Scientist: The surface this binder covers is a mostly helical patch and its adjoining loop on a DUF86 domain-containing protein from Caldicellulosiruptor.

The target sequence is: MSGREVIIDKISKIMFRIKRIERFKYITFEDFKDNSNIQDVVAYNLLLIAQNLISLCNRIIAEKQFEVPENFEDIPEILANKKVISDASSVFIKKMIDLRNTIVYGYAQLDLNVAYDILKNDLNKLENVLKEIVDYLKI

The starting design, a 66-residue minibinder, is: LKFTREELEELLAEMERNGMDGAKELLKRLLAKASPDDADKIFQAARFFAETDDAEAFRAYAKQVQ

A model of the two together, with the target as the first chain:
Amino acid sequence: MSGREVIIDKISKIMFRIKRIERFKYITFEDFKDNSNIQDVVAYNLLLIAQNLISLCNRIIAEKQFEVPENFEDIPEILANKKVISDASSVFIKKMIDLRNTIVYGYAQLDLNVAYDILKNDLNKLENVLKEIVDYLKI
Amino acid sequence: LKFTREELEELLAEMERNGMDGAKELLKRLLAKASPDDADKIFQAARFFAETDDAEAFRAYAKQVQ
């Protein structure tokens, strides 16, 4: 599979995961807090979104021969400096990286407020990151 | 070199544990032929992509540096 095809596949996988949780966008916080099954579905899909987003960014860095990150925070900074994404999208990707690290290293301590906020308010920002990448790569 | 033999052995073991055998062998081949400066960059790339569990990105990186 070519680098272009791999990138398109990663974008498609992220969009699939957005659609999986988008149906819960109108849930109240009280119902979200009281429903562990919904919490688990949302957390699982947010983890996969964050992992695929990191993987997507890593592939772009490799394909374009940008400097290799030293740590997770460098990933969105490199892409913003190269004008692949906006500064606002860089800030948002850092938020998704923080979420991923929280989930990976502290599963029993996921902040439901953070997960709920992303579900309610940030799915459009995630779609915008993907649009910026598509526009940069002329896909 | 900015990495020690012990650090390299730890990275190779991590790659083996994570099922990244293809990326591990590729790293060995790249380091065997690299200048000292290139070896530092290759090691840093391998470590970062292993930490993010991204053997695919490391293989893409390797194609660009050959």
């Amino acid at each position: 599979m070519s680098g272009r095809e791999v990138i398109i596949d990663k974008i498609s996988k992220i969009m699939f995961r957005i659609k999986r949780i988008e149906r819960f966008k109108y849930i109240t916080f009280e119902d979200f807090k009281d429903n562990s099954n919904i919490q688990d579905v949302v957390a699982y899909n947010l983890l996969l979104i964050a992992q695929n987003l990191i993987s997507l960014c890593n592939r772009i860095i490799a394909e374009k021969q940008f400097e290799v990150p030293e740590n997770f925070e460098d990933i969105p900074e490199i892409l913003a400096n190269k004008k692949v994404i906006s500064d606002a999208s860089s800030v948002f990707i850092k938020k998704m990286i923080d979420l991923r690290n929280t989930i990976v290293y502290g599963y029993a301590q996921l902040d439901l407020n953070v997960a709920y906020d992303i579900l309610k308010n940030d799915l459009n920002k995630l779609e915008n990151v993907l649009k910026e990448i598509v526009d940069y790569l002329k896909i | 070199l900015k990495f020690t033999r012990e650090e390299l052995e730890e990275l190779l073991a991590e790659m083996e544990r994570n099922g990244m055998d293809g990326a591990k062998e590729l790293l060995k081949r790249l380091l065997a032929k690299a200048s000292p400066d290139d070896a530092d960059k290759i090691f840093q790339a391998a470590r970062f992509f292993a930490e993010t569990d991204d053997a695919e990105a490391f293989r893409a990186y390797a194609k660009q540096v050959q």

How do they fit together?

Colleague: The binder's third helix lies against target I54, N58 and the stretch from V68 to I75. Its fourth helix reaches target K10, N58, R59, Q65 and V68. All the structures and effects on binding here are computed from a model's view of the interface, and none is measured.

Scientist: With A57G, would the binder be expected to hold the target more firmly?

Colleague: No, far less firmly, by the prediction. Binder A57, in helix 4, rests against target N58, and with glycine the complex has no reliable pose. Losing the methyl group probably costs both packing and helix stability. The starting design remains the incumbent, the best so far.

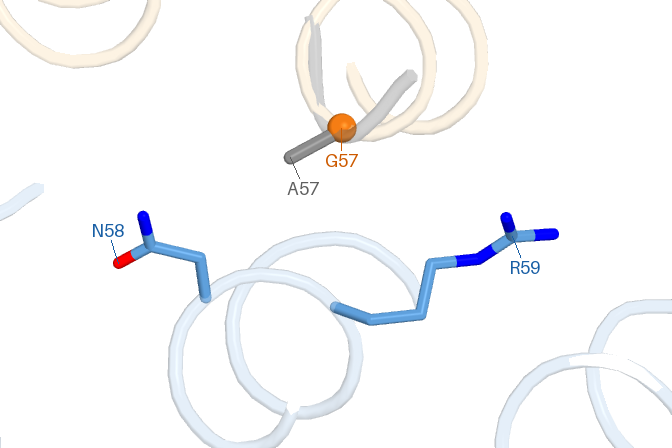
A57G is laid onto the earlier design's pose, with the old side chain gray, the new residue orange, and target N58 and R59 blue. Each close-up shows one of several predicted models, with close polar atoms joined by dashes; the description keeps to bonds found in a majority of the models.

Scientist: Tell me what E56V does to predicted affinity.

Colleague: It lowers it sharply. Binder E56, in helix 4, forms salt bridges with target K10 and R59, whereas the valine variant cannot be placed with confidence. Valine has no charge to offer those basic residues, which may explain the loss. E56 stays.

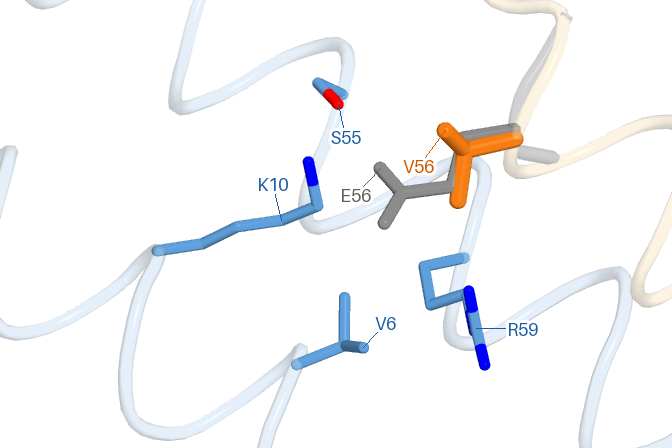
E56V is shown with target V6, K10, S55 and R59.

Scientist: Does the E56D variant show enhanced affinity over the incumbent?

Colleague: No, its computed affinity is comparable. Aspartate is shorter than glutamate but keeps the salt bridges to target K10 and R59, so either length seems to serve. Elsewhere, binder F48 loses contact with target N58. The substitution is not carried forward.

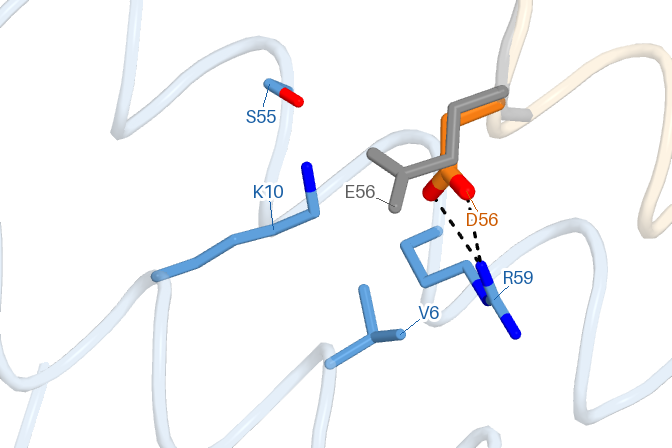
E56D appears beside target V6, K10, S55 and R59.

Scientist: Following E56Q, how does the binder compare with the incumbent?

Colleague: It is predicted to bind far worse, and no dependable pose emerges. Glutamine is about the size of glutamate, but its neutral amide cannot form salt bridges with target K10 and R59. Taken with valine and aspartate, this suggests that negative charge is what counts here. The incumbent keeps E56.

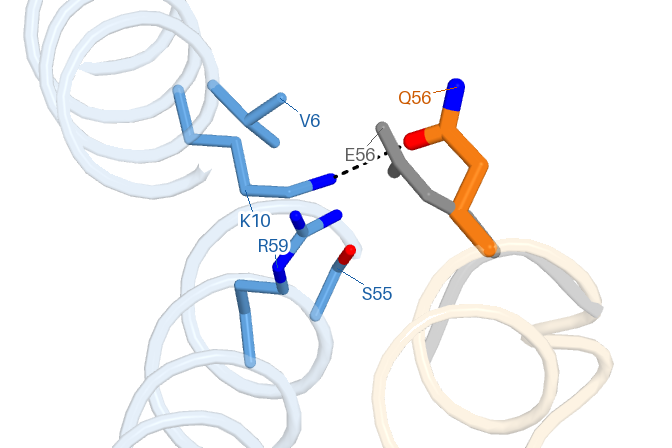
E56Q is drawn with target V6, K10, S55 and R59.

Scientist: Would E51I give the binder a firmer hold?

Colleague: Yes, the modelled hold is firmer. Binder E51, in helix 3, lies against target F72, and isoleucine keeps that partner. A branched hydrocarbon plausibly suits the aromatic ring better than a carboxylate, which is costly to shield from water. E51I joins the incumbent.

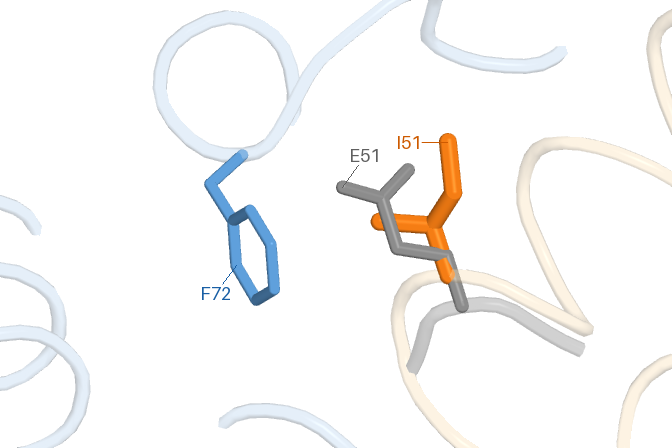
E51I is shown next to target F72.

Scientist: What does V65F do to affinity for the target?

Colleague: It raises the predicted affinity. Neither valine nor phenylalanine at this helix 4 position touches the target steadily, although binder Y61 gains contact with target A62. The effect may be indirect, and the contacts do not settle its cause. V65F is carried forward alongside E51I.

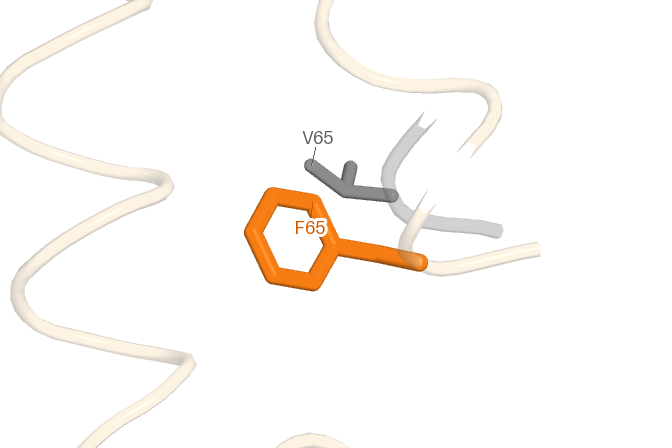
V65F is shown with no target residue close enough to be drawn.

Scientist: Is affinity enhanced over the incumbent in the F48I variant?

Colleague: No, it is predicted to be greatly diminished. Binder F48, in helix 3, nestles among target N58, V68, P69 and I75, while isoleucine reaches only V68 and P69. Binder I51 also leaves target F72, and binder D54 and A57 leave target N58. New contacts from binder R47 and F49 apparently cannot make up for the missing ring, so F48 stays.

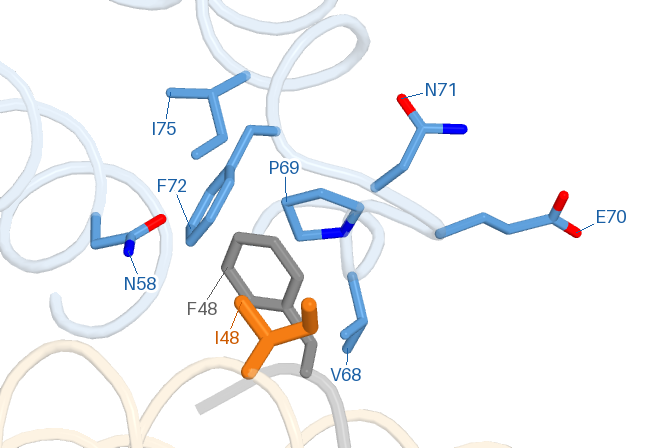
F48I appears with target N58, V68, P69, F72 and I75 among the surrounding residues.

Scientist: How does binding compare after F48D?

Colleague: It is computed to be far worse. The binder adopts a different pose, in which aspartate has no lasting contact with the target. A small, charged group is probably a poor match for the largely nonpolar patch that phenylalanine covers. The incumbent is unchanged.

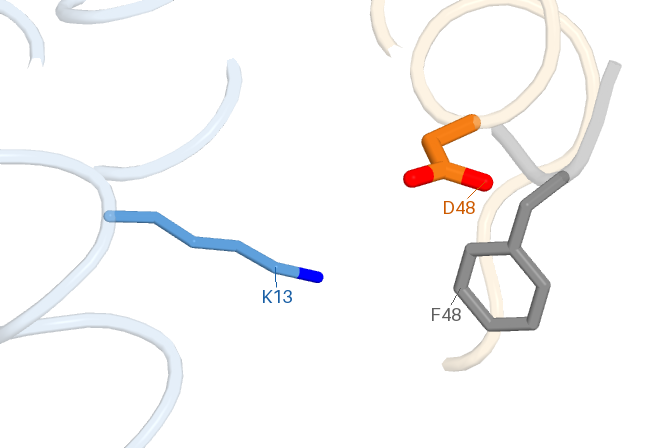
F48D is shown with target K13, the old binder laid onto the new pose.

Scientist: With F48L, would the binder grip the target more firmly?

Colleague: No, the expected grip is much weaker. Leucine touches target N58 and F72 but gives up V68, P69 and I75. Binder T52 and D54 lose their hydrogen bonds to target N58, though D54 gains a salt bridge with target R59. Since isoleucine also falls short, the ring's size and flat shape seem to matter beyond hydrophobicity. F48 is retained.

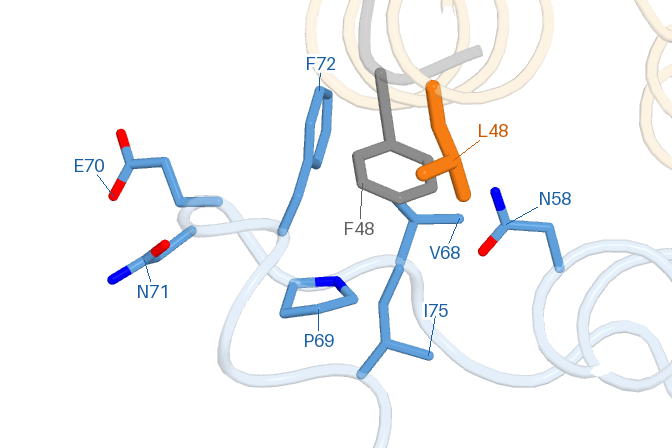
F48L is drawn among target residues including N58, V68, P69, F72 and I75.

Scientist: Tell me how A60K affects affinity.

Colleague: It lowers the modelled affinity a great deal. Binder A60, in helix 4, sits against target R59, whereas lysine reaches target E63 and forms a salt bridge. Meanwhile binder D54 and A57 lose their contacts with target N58, and binder Q64 stops packing against target Q65. The new charge pair seems to come at its neighbours' expense, and A60 stays.

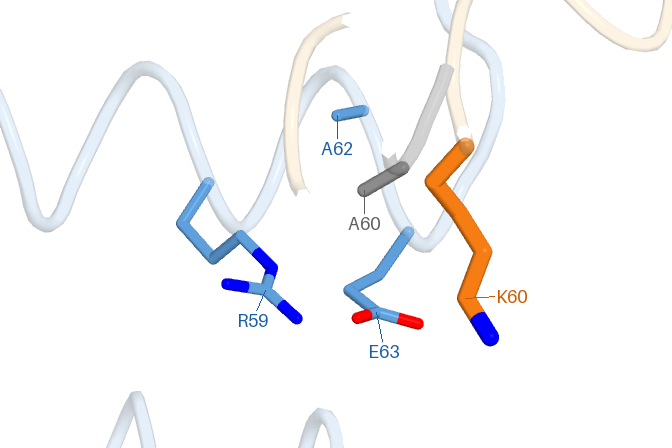
A60K is shown with target R59, A62 and E63.

Scientist: Does Y61L enhance affinity relative to the incumbent?

Colleague: No, predicted affinity is heavily diminished. Binder Y61, in helix 4, covers target A62 and V68, and the leucine variant has no trustworthy pose. Leucine may be unable to span the surface that the broad ring covers, though without a pose that is tentative. Y61 is kept.

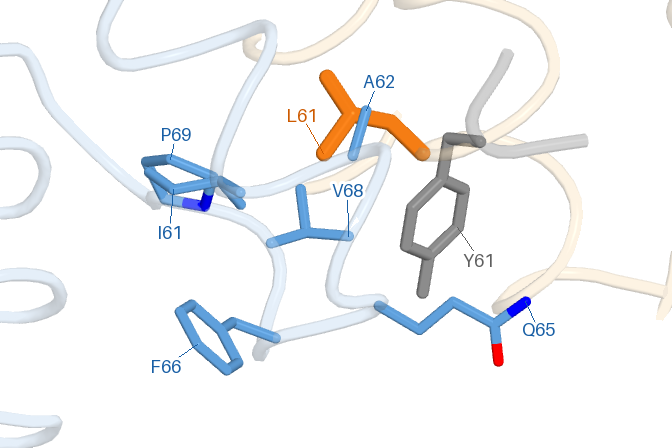
Y61L appears with target I61, A62, Q65, F66, V68 and P69.

Scientist: Following F49S, how does the binder stand against the incumbent?

Colleague: It is predicted to bind far better. Binder F49, in helix 3, presses on target N58, which serine only grazes, and the pose shifts. Binder F48 trades target N58 and V68 for E70, N71 and F72, while binder T52 loses its hydrogen bond to target N58. Removing a bulky ring may let the helices settle more favorably. F49S enters the incumbent with E51I/V65F.

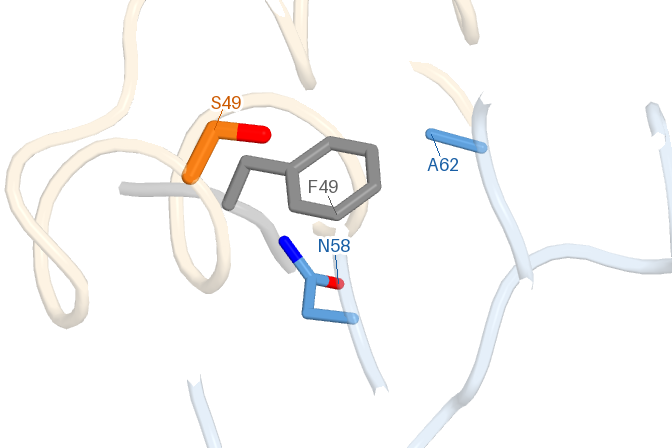
F49S is shown beside target N58 and A62.

Scientist: Would a binder carrying Q64T hold on more firmly?

Colleague: No, about as firmly as before, in the model. Binder Q64, near the end of helix 4, now hydrogen-bonds to the backbone of target F66, while the shorter threonine just brushes target Q65. That hydrogen bond appears to contribute little. The incumbent keeps Q64.

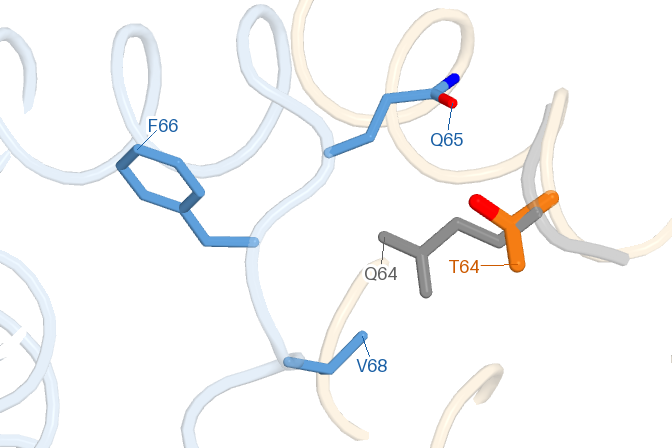
Q64T is drawn with target Q65, F66 and V68.

Scientist: What happens to affinity with A45R?

Colleague: The computed affinity falls steeply. Binder A45, in helix 3, is tucked against target V68, and with arginine no convincing arrangement of the complex emerges. There is probably too little room for a long, charged side chain against that nonpolar spot. A45 stays.

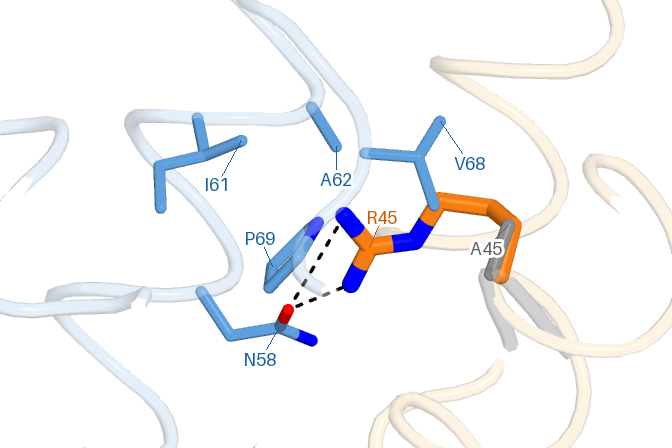
A45R appears with target N58, I61, A62, V68 and P69.

Scientist: Does the A45G variant show higher affinity than the incumbent?

Colleague: No, it is predicted to be comparable. Glycine hardly reaches target V68, so the packing of alanine's methyl group seems dispensable. Read with the arginine trial, this suggests that the position mainly needs to be small. The substitution is not adopted.

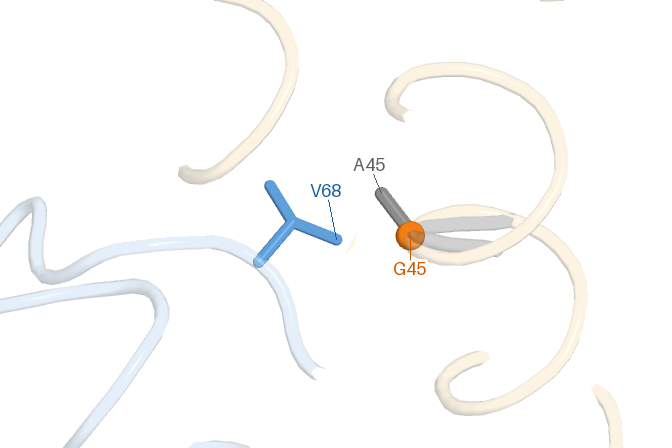
A45G is shown next to target V68.

Scientist: After A60L, how does binding compare with the incumbent's?

Colleague: The modelled binding is comparable. In the shifted pose, binder A60 touches target A62 and E63, with a backbone hydrogen bond to target Q65. Leucine preserves these and adds target R59. Binder Q44 and E56 gain packing on target E70 and R59 respectively, while binder D54 and A57 lose theirs on R59. The changes may cancel, and A60 remains.

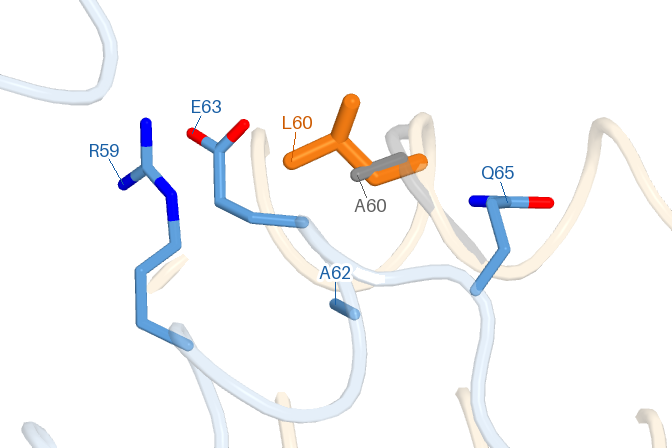
A60L is drawn with target R59, A62, E63 and Q65.

Scientist: Would A57M tighten the binder's hold?

Colleague: No, the predicted hold is far looser. Binder A57 now rests on target R59, but methionine meets target N58 instead. Binder Y61 loses its packing on that asparagine, and binder Q64 its hydrogen bond to target F66. Methionine may crowd a place where glycine offers too little, so alanine stays.

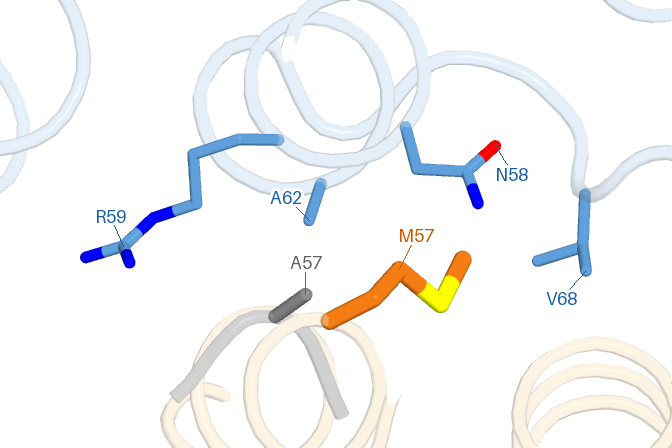
A57M appears beside target N58, R59, A62 and V68.

Scientist: Tell me what K41Y does to affinity.

Colleague: It is expected to lower it greatly. Binder K41, in helix 3, leans on target V68, whereas tyrosine finds no stable partner. The pose shifts, parting binder A45 from target V68 and binder T52 from target I54 and S55. Lysine's flexible chain may fit where a rigid ring cannot. K41 is retained.

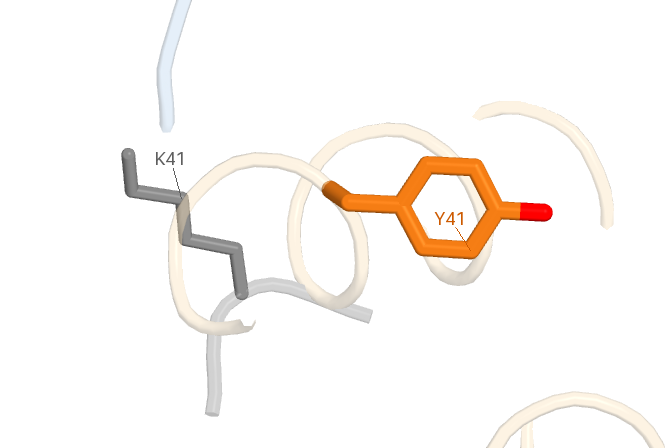
K41Y is shown with the old binder laid onto the new pose and no target residue near enough to be drawn.

Scientist: Does A60K, made on the present incumbent, enhance affinity?

Colleague: No, computed affinity is comparable. Lysine keeps alanine's contacts with target A62, E63 and Q65 and adds a salt bridge to E63, perhaps too exposed to water to gain much. It is not carried forward. The same substitution is very damaging in the trial before F49S, which suggests that the shifted pose accommodates it more easily.

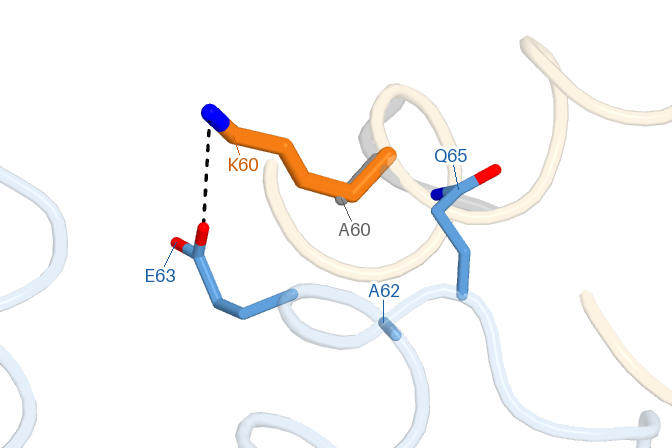
A60K is shown with target A62, E63 and Q65.

Scientist: Which design comes out best overall?

Colleague: The one carrying F49S/E51I/V65F, which has a confidently modelled interface and is predicted to bind far better than the start.

Its sequence is: LKFTREELEELLAEMERNGMDGAKELLKRLLAKASPDDADKIFQAARFSAITDDAEAFRAYAKQFQ

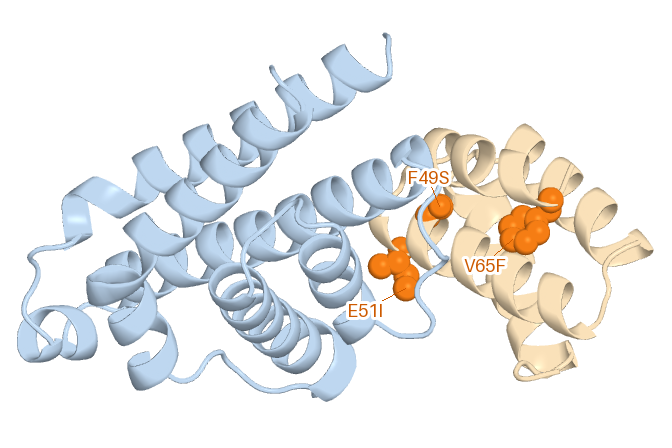
The whole final complex is shown with the target pale blue, the binder pale orange, and the side chains that differ from the start as orange spheres.

Scientist: What does this target want from a binder?

Colleague: The predictions favor aromatic rings at binder positions 48 and 61. In the final design, F48 lies along target P69 through F72 and I75. Y61 hydrogen-bonds to target N58 and covers target I61, A62, V68 and P69. They also favor nonpolar isoleucine at binder position 51 against target F72, a small serine at 49, and phenylalanine at 65, which touches target V68 in the final pose.

An acidic partner for target K10 and R59 is favored too. Binder E56 fills that role at the start, and the loop residue D54 does so in the final design, so the evidence for charge at 56 belongs to the earlier pose.

Around these, the predictions favor a small residue at binder position 45, alanine at 57 and lysine over tyrosine at 41, while 60 and 64 tolerate the substitutions tried in the final pose. They argue against swapping the rings at 48 or 61 for smaller side chains, adding bulk at 45, 49 or 57, and leaving the target's basic patch without a negative charge.